A tyrosine on a loop of the target, a GAF domain-containing protein from Alphaproteobacteria bacterium MarineAlpha5_Bin9, offers a binder both an aromatic ring to lean on and a hydroxyl for hydrogen bonding. It belongs to a site built from loops, strands and helices, and the binder here is a nanobody. All structures are models, and every verdict on whether binding rises, falls or holds comes from computation, not measurement.

The target sequence is: MKEIEIKIIKSFLKYKNEKTFINKLKYILKKEIGFKLFTLTVMHPNNKFVTRIYSSNTKAYQVGGEKKIPNNYWAKVTLKDKKSFIGNNKKQIEKYFYDHRIISDLGCESILNQVIVFNDKTIGTMNLLNNANHFKKKHLILTNFISKFMIPIYLNHQITMRKQ

The starting nanobody is: QVQLQESGGGLVQAGGSLRLSCAASERLSSRYVVGWFRQAPGREREFLAQINWGDGRTYYAESVKDRTTISRDNAKNTVYLEMNNLNADDTGIYFCAARLYHKDGWIIIKEYWGQGTQVTVSS

In silico complex, binder last:
Amino acid sequence: MKEIEIKIIKSFLKYKNEKTFINKLKYILKKEIGFKLFTLTVMHPNNKFVTRIYSSNTKAYQVGGEKKIPNNYWAKVTLKDKKSFIGNNKKQIEKYFYDHRIISDLGCESILNQVIVFNDKTIGTMNLLNNANHFKKKHLILTNFISKFMIPIYLNHQITMRKQ
Amino acid sequence: QVQLQESGGGLVQAGGSLRLSCAASERLSSRYVVGWFRQAPGREREFLAQINWGDGRTYYAESVKDRTTISRDNAKNTVYLEMNNLNADDTGIYFCAARLYHKDGWIIIKEYWGQGTQVTVSS
């Protein structure tokens, strides 16, 4: 844990561009946690939509788009209460995620949503998906640490989004 | 049922600009998001920019945001991409895509892609 945290700090302080930093994080997350799908999703400044800014599988989950924020428990926990979420089985995914069939087609039955929080507001999520029961609370320790370094990236993307 | 036709590609000098058009065969509803992508030989398709058809909101990929503008003309059912300060890395096939989102905004229910237009940047 400590060595990996030092690697992340050094990588963040010296990165030249967002793409290479995210690719390094993808490698770390794959090795330390494991995932079938890794995505980054930024909340629009208007608090009504989210846009995917990165996907490890662009055929299934293409960059871009606009997803309306749902009015459900997941949104309350992650966006209002600023708490990360773990859904550990297919039933939980079906309950909260409208795209659950796409998720199931990828062979995914669990999800970890790490919130990115700045100035007491959720500005987006970092998302990992895998087989059922894959994600544990210990994984949130690492993803929560990483989330601190995502703040500048998420803010920069929000600046490019027009407020409506 | 929606057909997309890109135009405006071709040979461009390094340091120059491109202006691409994407014409839709019919009027798009407000729930469409229209985007531009590109694909260089041997590389994955890359997102460039998008515009919400309903209210004109835009979003740009970080790698091109400082030199790229997406716009629309509702009367002509057309989306435009302008990109300045071109270099050899901008060579590729440029695609437009129109994606219709469910009224609840959670999932794409229709997705249409154009055939693409080639842009080649020479020194």
């Amino acid at each position: 844990m400590k060595e990996i945290e030092i690697k992340i700090i050094k990588s963040f302080l010296k990165y030249k561009n967002e793409k290479t930093f995210i690719n390094k994080l993808k490698y770390i997350l794959k090795k330390e946690i494991g995932f079938k799908l890794f995505t980054l999703t930024v909340m629009h400044p208007n608090n009504k939509f989210v846009t995917r800014i990165y996907s490890s599988n662009t055929k299934a989950y293409q960059v871009g788009g606009e997803k309306k924020i749902p009015n459900n428990y997941w949104a309350k926990v992650t966006l209002k209460d600023k708490k990360s979420f773990i859904g550990n089985n297919k039933k939980q995914i079906e309950k909260y995620f409208y795209d659950h069939r796409i998720i199931s087609d990828l062979g995914c039955e669990s999800i970890l949503n790490q919130v990115i929080v700045f100035n007491d507001k959720t500005i987006g999520t970092m998302n990992l998906l895998n087989n059922a029961n894959h994600f544990k609370k210990k994984h949130l320790i690492l993803t929560n640490f990483i989330s601190k370094f995502m703040i500048p990236i998420y803010l920069n993307h929000q600046i490019t989004m027009r407020k409506q | 049922q929606v057909q997309l036709q890109e135009s405006g590609g071709g040979l461009v000098q390094a340091g120059g600009s491109l202006r691409l058009s994407c014409a839709a065969s019919e009027r798009l509803s407000s729930r469409y998001v229209v985007g531009w992508f590109r694909q260089a030989p041997g590389r994955e398709r890359e997102f460039l920019a998008q515009i919400n058809w309903g209210d004109g909101r835009t979003y740009y990929a970080e790698s091109v945001k400082d030199r790229t503008t997406i716009s629309r003309d509702n009367a002509k059912n057309t989306v435009y991409l302008e990109m300045n300060n071109l270099n050899a890395d901008d060579t590729g096939i440029y695609f437009c895509a129109a994606r219709l989102y469910h009224k609840d905004g959670w999932i794409i229910i229709k997705e249409y892609w154009g055939q693409g237009t080639q842009v080649t940047v020479s020194s």

Residues are numbered sequentially along each chain, without an antibody numbering scheme. At the start, the nanobody's framework and CDR2 cover the target's loop from Gln62 to Gly65, along with Glu66 and a nearby helix, while CDR3 reaches the loop tyrosine, Tyr98. All substitutions are in the nanobody.

What does Ile107Ala, in CDR3, do to the starting design? Computed binding goes up. Ile107 packs against the target's Tyr98 and Asp99, whereas alanine makes no steady contact in this model. Elsewhere, the backbone of the nanobody's Tyr60 gains a hydrogen bond to the target's Thr160. Removing a bulky, branched side chain may let the nanobody settle more comfortably, so a contact is not necessarily worth keeping. Ala107 is carried forward.

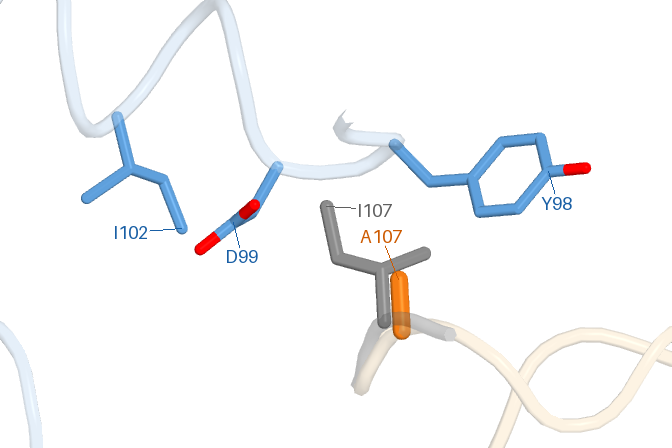
Ile107Ala is shown near the target's Tyr98, Asp99 and Ile102, with the old side chain gray, the new one orange and target residues blue. The close-ups each come from a single predicted structure, whose polar contacts are dashed; some don't hold up in repeat predictions, and the text doesn't count them.

How does Val33Tyr/Leu100Val, in CDR1 and CDR3, fare? It scores far below the best design so far and yields no reliable binding pose. Val33 only grazes the target's Glu66, and Leu100 has no steady partner. A tyrosine may be too large for the space beside Glu66, but this trial alone cannot separate the two substitutions. Both are dropped.

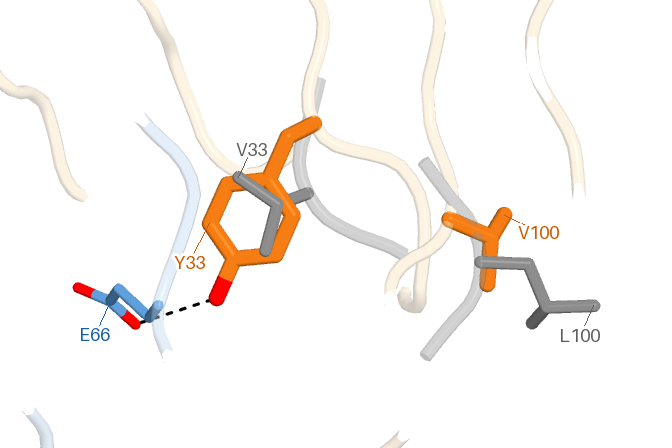
Val33Tyr/Leu100Val is shown with the target's Glu66.

What happens with Asn52Ile, in CDR2? The variant scores above the best design so far. Asn52 hydrogen-bonds to the target's Glu66, and isoleucine packs against that residue instead. The nanobody's Thr58 gains a backbone hydrogen bond to the target's Gln164, and its Trp106 gains packing on the target's Val50 and Thr51. In exchange, the nanobody's Tyr60 and Lys65 lose their contacts with Thr160, and its Tyr101 leaves Glu66. Glutamate has a nonpolar stem as well as a charged tip, and covering the stem may be worth more than a hydrogen bond that water could supply. Ile52 stays.

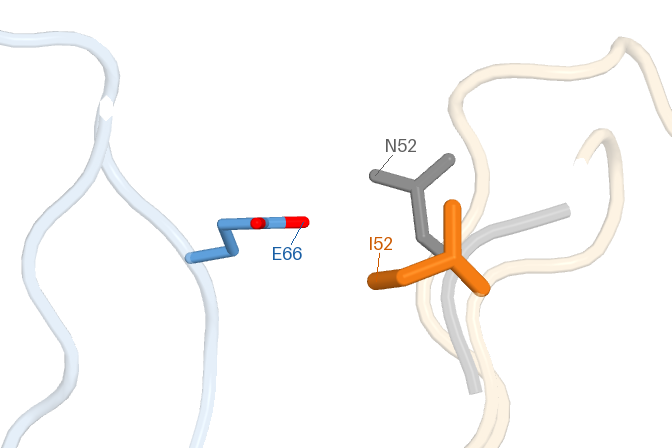
Asn52Ile is shown beside the target's Glu66.

What is the effect of His102Leu, in CDR3? Computed binding drops sharply, and the model cannot place the nanobody with confidence. In the best design so far, His102 both packs on the target's Tyr98 and hydrogen-bonds to it. Leucine offers nonpolar bulk but has neither a flat ring nor a polar side-chain atom, so it probably cannot reproduce that pairing. Histidine is kept.

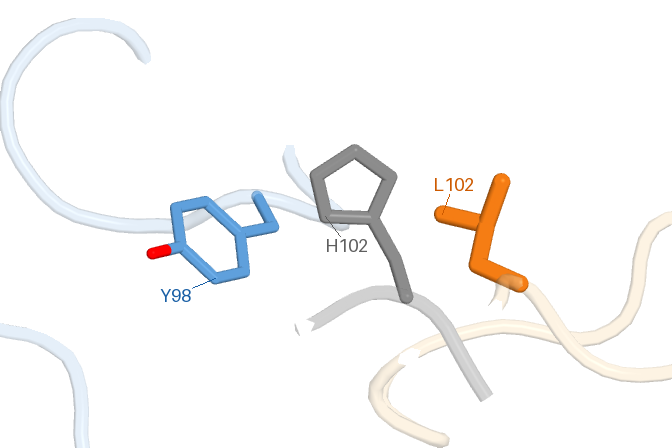
His102Leu is shown with the target's Tyr98.

Where does Tyr59Phe/Leu100Val, in CDR2 and CDR3, leave the design? Computed binding rises. Tyr59 packs on the target's Thr51, His157 and Met161 and hydrogen-bonds to His157. Phenylalanine, lacking the hydroxyl, gives up His157, keeps Thr51 and Met161, and adds Ile53 and Gly64, a largely nonpolar setting that suits a plain ring. The gain comes even though the nanobody's Glu62 and Lys65 lose hydrogen bonds to the target's Asn156, and its Arg57 loses packing on Gln164.

Position 100 has no steady target contact with either side chain. Phe59 is therefore the likelier contributor, though it is not tested alone. Since valine is tolerated here, Val33Tyr also becomes the main suspect in the earlier pair. Phe59 and Val100 both go forward.

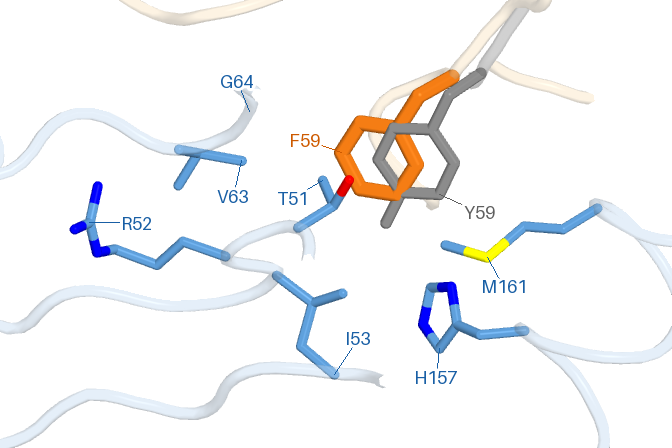
Tyr59Phe is shown among the target's Thr51, Ile53, Gly64, His157 and Met161.

How does Arg31Tyr/Arg57Pro, in CDR1 and CDR2, compare? It scores far below the best design so far, with no dependable pose. Arg31 has no steady target contact, but Arg57 packs on the target's His44 and forms a salt bridge with Glu66. Proline cannot supply that charge and also constrains the backbone. This is a plausible cause, although a share for Tyr31 cannot be excluded. Both arginines remain.

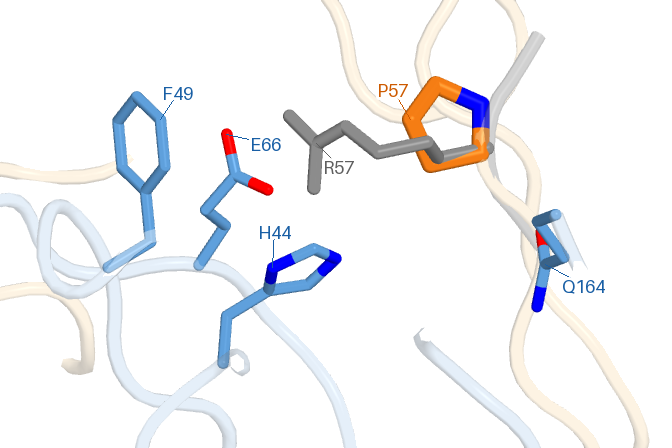
Arg57Pro is shown with the target's His44, Phe49, Glu66 and Gln164, the variant laid onto the earlier design's pose.

What follows from Thr58Val/Ala107Thr, in CDR2 and CDR3? Computed binding goes down a long way, and the pose shifts. Thr58 hydrogen-bonds to the target's Gln164 through both backbone and side chain, while valine, similar in shape but without a hydroxyl, keeps only the backbone bond. Ala107 by now packs on the target's Tyr98, which threonine merely brushes. The nanobody's Tyr101 and Trp106 both lose packing on the target's Gly65, and Trp106 also leaves Tyr61. Either the missing hydroxyl or a branched residue at 107 could be responsible, and neither substitution is retained.

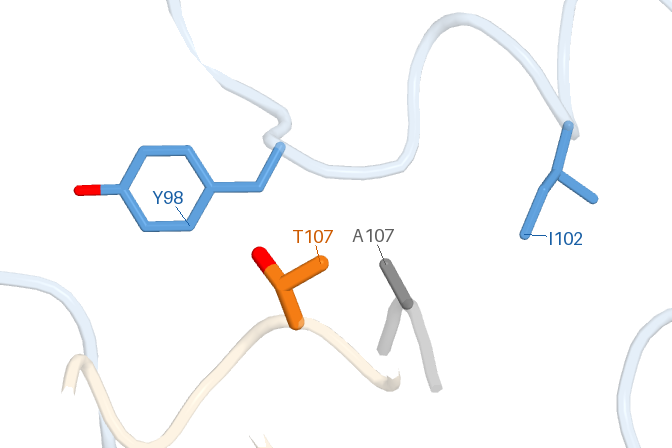
Ala107Thr is shown near the target's Tyr98 and Ile102.

What comes of Phe59Tyr/His102Pro, in CDR2 and CDR3? The pair scores well below the best design so far, a large loss. Tyr59 recovers its hydrogen bond to the target's His157 and packs on Thr51, Thr160 and Met161, but loses Ile53 and Gly64. Pro102 still packs on the target's Tyr98, without histidine's hydrogen bond.

Elsewhere, the nanobody's Glu62 and Arg99 gain hydrogen bonds to the target's Asn156 and Val63 backbone, respectively, and its Tyr101 packs on Lys67. Its Asp104, however, leaves Tyr98, and its Trp106 leaves Thr51 and Arg52. The new hydrogen bonds apparently do not make up for what is lost, though the blame cannot be divided between the substitutions. Phe59 and His102 stay.

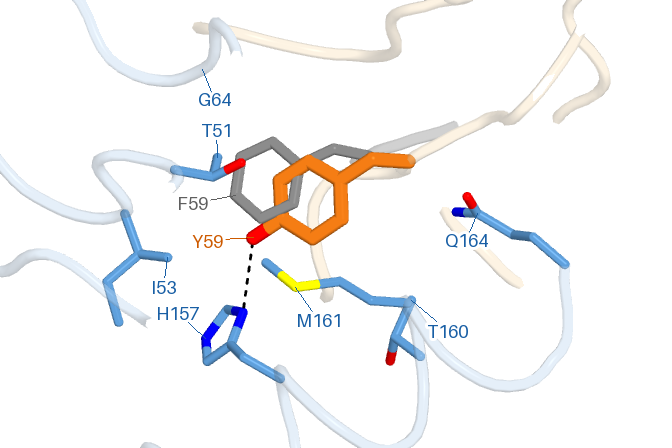
Phe59Tyr is shown among the target's Thr51, Ile53, Gly64, His157, Thr160 and Met161.

What does Gly105Asn, in CDR3, change? Computed binding falls steeply. Gly105 makes only glancing contact with the target's Lys67 and Tyr98. Asparagine packs on Tyr98, but the nanobody's His102 loses both its packing and its hydrogen bond there. A side chain at 105 seems to displace a better partner for the tyrosine, perhaps by crowding it or reshaping the loop. Glycine is retained.

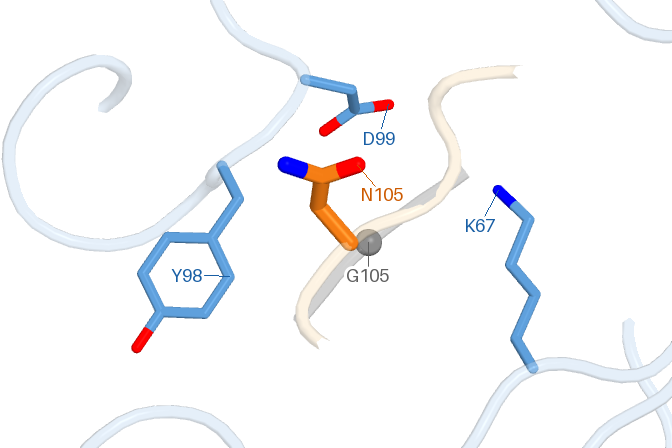
Gly105Asn is shown with the target's Lys67, Tyr98 and Asp99.

How does the design respond to Lys103Met, in CDR3? It scores far below the best design so far, and no convincing pose emerges. Lys103 only skims the target's Lys68, and removing a positive charge near another might seem harmless. The contacts do not explain this result. Lysine stays.

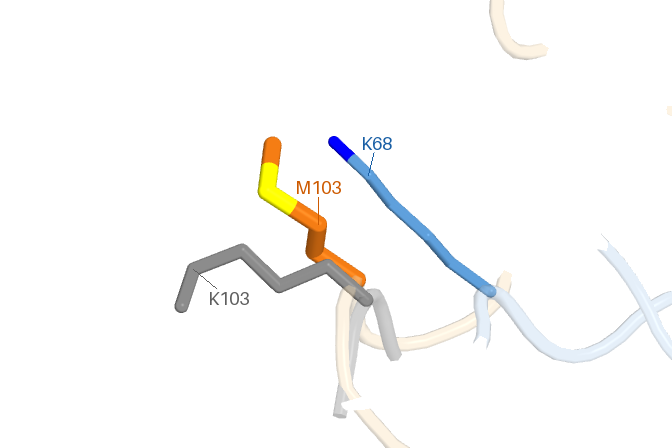
Lys103Met is shown near the target's Lys68.

What about Gly56Ser/Arg99His, in CDR2 and CDR3? There is a large drop in computed binding, and the nanobody's placement becomes uncertain. Gly56 has only marginal contact with the target's Gln164, as does Arg99 with Gln62. Such light contacts say little about the cause. Either residue might help shape its loop, since glycine allows unusual backbone angles and arginine can bond to its neighbors. Neither substitution is kept.

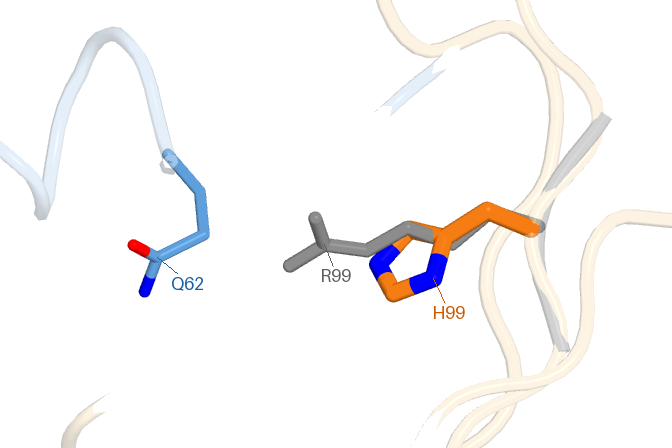
Arg99His is shown with the target's Gln62, the variant laid onto the earlier design's pose.

What results from Asp104Pro, in CDR3? The variant scores far below the best design so far and has no trustworthy pose. Asp104 packs on the target's Tyr98, in the stretch between the nanobody's His102 and Trp106. Proline removes a charge and a backbone hydrogen-bond donor while stiffening the chain, any of which could upset this closely engaged loop. Aspartate remains.

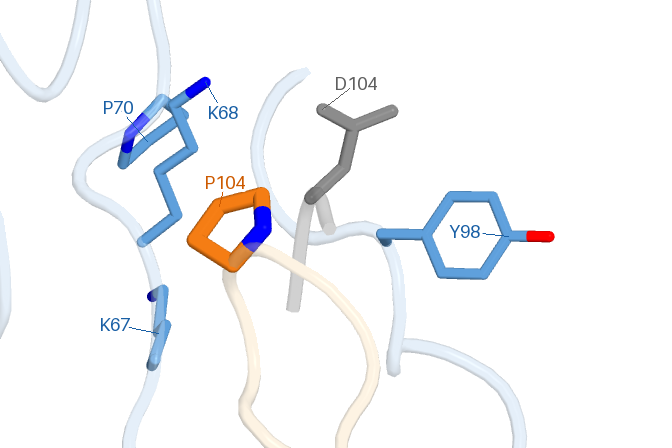
Asp104Pro is shown near the target's Lys67, Lys68, Pro70 and Tyr98, the variant laid onto the earlier design's pose.

How does Arg57His, in CDR2, perform? Computed binding goes down sharply, again without a settled pose. Histidine is shorter than arginine and mostly uncharged at neutral pH, so it is poorly suited to keeping the salt bridge with the target's Glu66 while packing on His44. This single substitution isolates position 57 and supports the suspicion that losing Arg57 also hurts the proline variant. Arginine is kept.

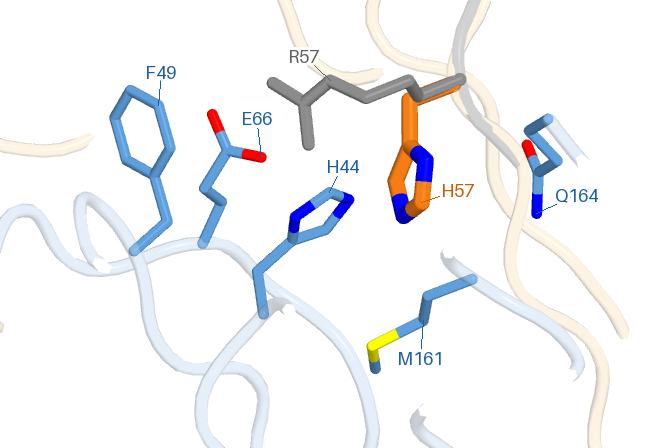
Arg57His is shown with the target's His44, Phe49, Glu66 and Gln164, the variant laid onto the earlier design's pose.

Where does His102Trp, in CDR3, rank? It scores far below the best design so far, and the model finds no reliable pose. Tryptophan has a ring system and a hydrogen-bond donor, but is much larger than the histidine that pairs with the target's Tyr98. Together with the leucine and proline variants, this suggests that the position needs compact size and polar bonding at once. His102 stays.

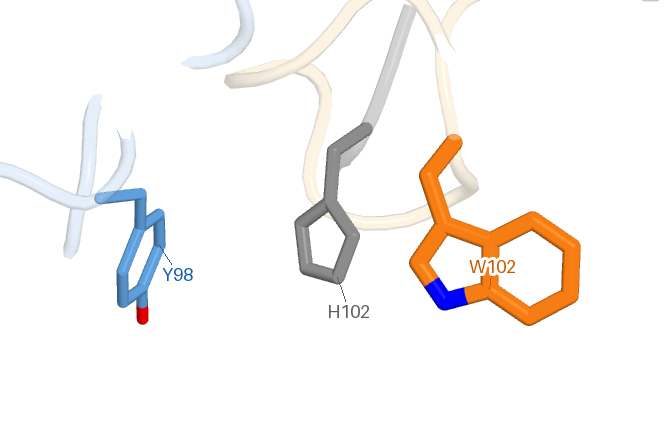
His102Trp is shown beside the target's Tyr98.

What is the outcome of Gly105Lys, in CDR3? Computed binding goes down, though less steeply than with asparagine. Where glycine hardly meets the target, lysine packs on Tyr98, and the nanobody's His102 again loses both contacts with that residue. The nanobody's Trp106 trades the target's Thr51 for Pro70, and its Arg57 regains packing on Gln164. Two quite different side chains thus break the same pairing, which suggests that having a side chain at all is the difficulty. Glycine remains.

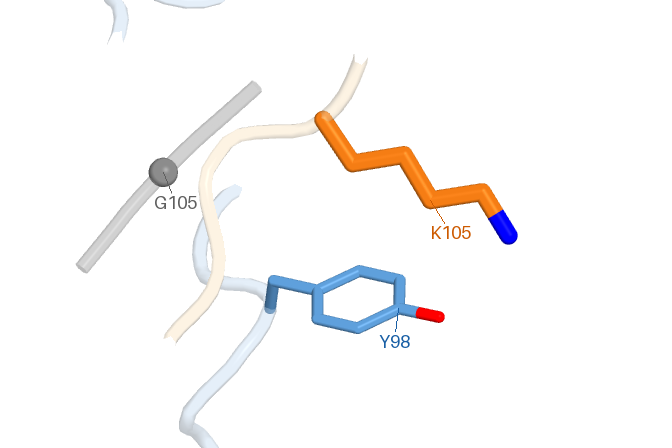
Gly105Lys is shown with the target's Tyr98, the old binder laid onto the new pose.

The best design overall carries Asn52Ile/Tyr59Phe/Leu100Val/Ile107Ala. It scores far above the starting nanobody in computed binding, and its predicted interface is of moderate confidence.

Its sequence is: QVQLQESGGGLVQAGGSLRLSCAASERLSSRYVVGWFRQAPGREREFLAQIIWGDGRTFYAESVKDRTTISRDNAKNTVYLEMNNLNADDTGIYFCAARVYHKDGWAIIKEYWGQGTQVTVSS

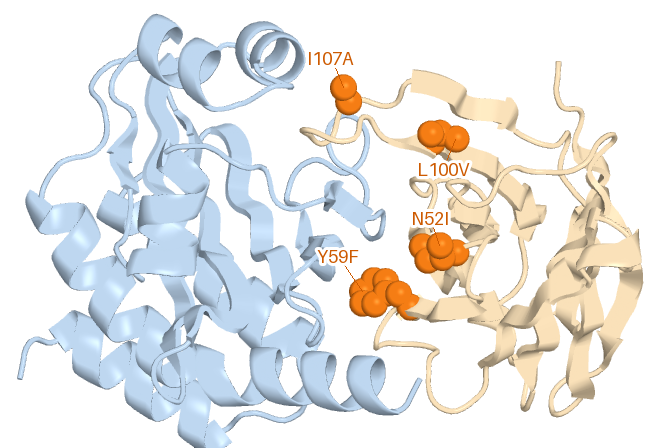
The whole final complex is shown with the target pale blue, the binder pale orange and the side chains that differ from the start as orange spheres.

For this target, the predictions favor a CDR3 fitted closely around Tyr98, with histidine at 102 to pack and hydrogen-bond, Asp104 alongside, glycine at 105 and a small alanine at 107. At the target's Glu66, they favor two complementary partners, a nonpolar Ile52 for packing and a long, positive Arg57 for the salt bridge. With less certainty, because these were changed only in pairs, they favor a plain aromatic ring at 59 against the target's Thr51, Ile53 and Met161, and a hydroxyl at 58 for its Gln164.

The nanobody's Trp106 makes the broadest contact, spanning the target's Val50 to Arg52, Tyr61, Gly65 to Lys67 and Asp99, while its Phe37, Phe47, Gln50 and Tyr101 cover the target's Gln62 to Gly65. These positions are never substituted, so their importance is inferred from the model alone. The predictions argue against replacing His102 or Arg57, adding a side chain at 105, putting proline at 104 and, probably, adding bulk at 33. They also caution against treating a lightly contacting residue such as Lys103 as free to change, or accepting a new contact that costs the nanobody its histidine pairing with the target's Tyr98.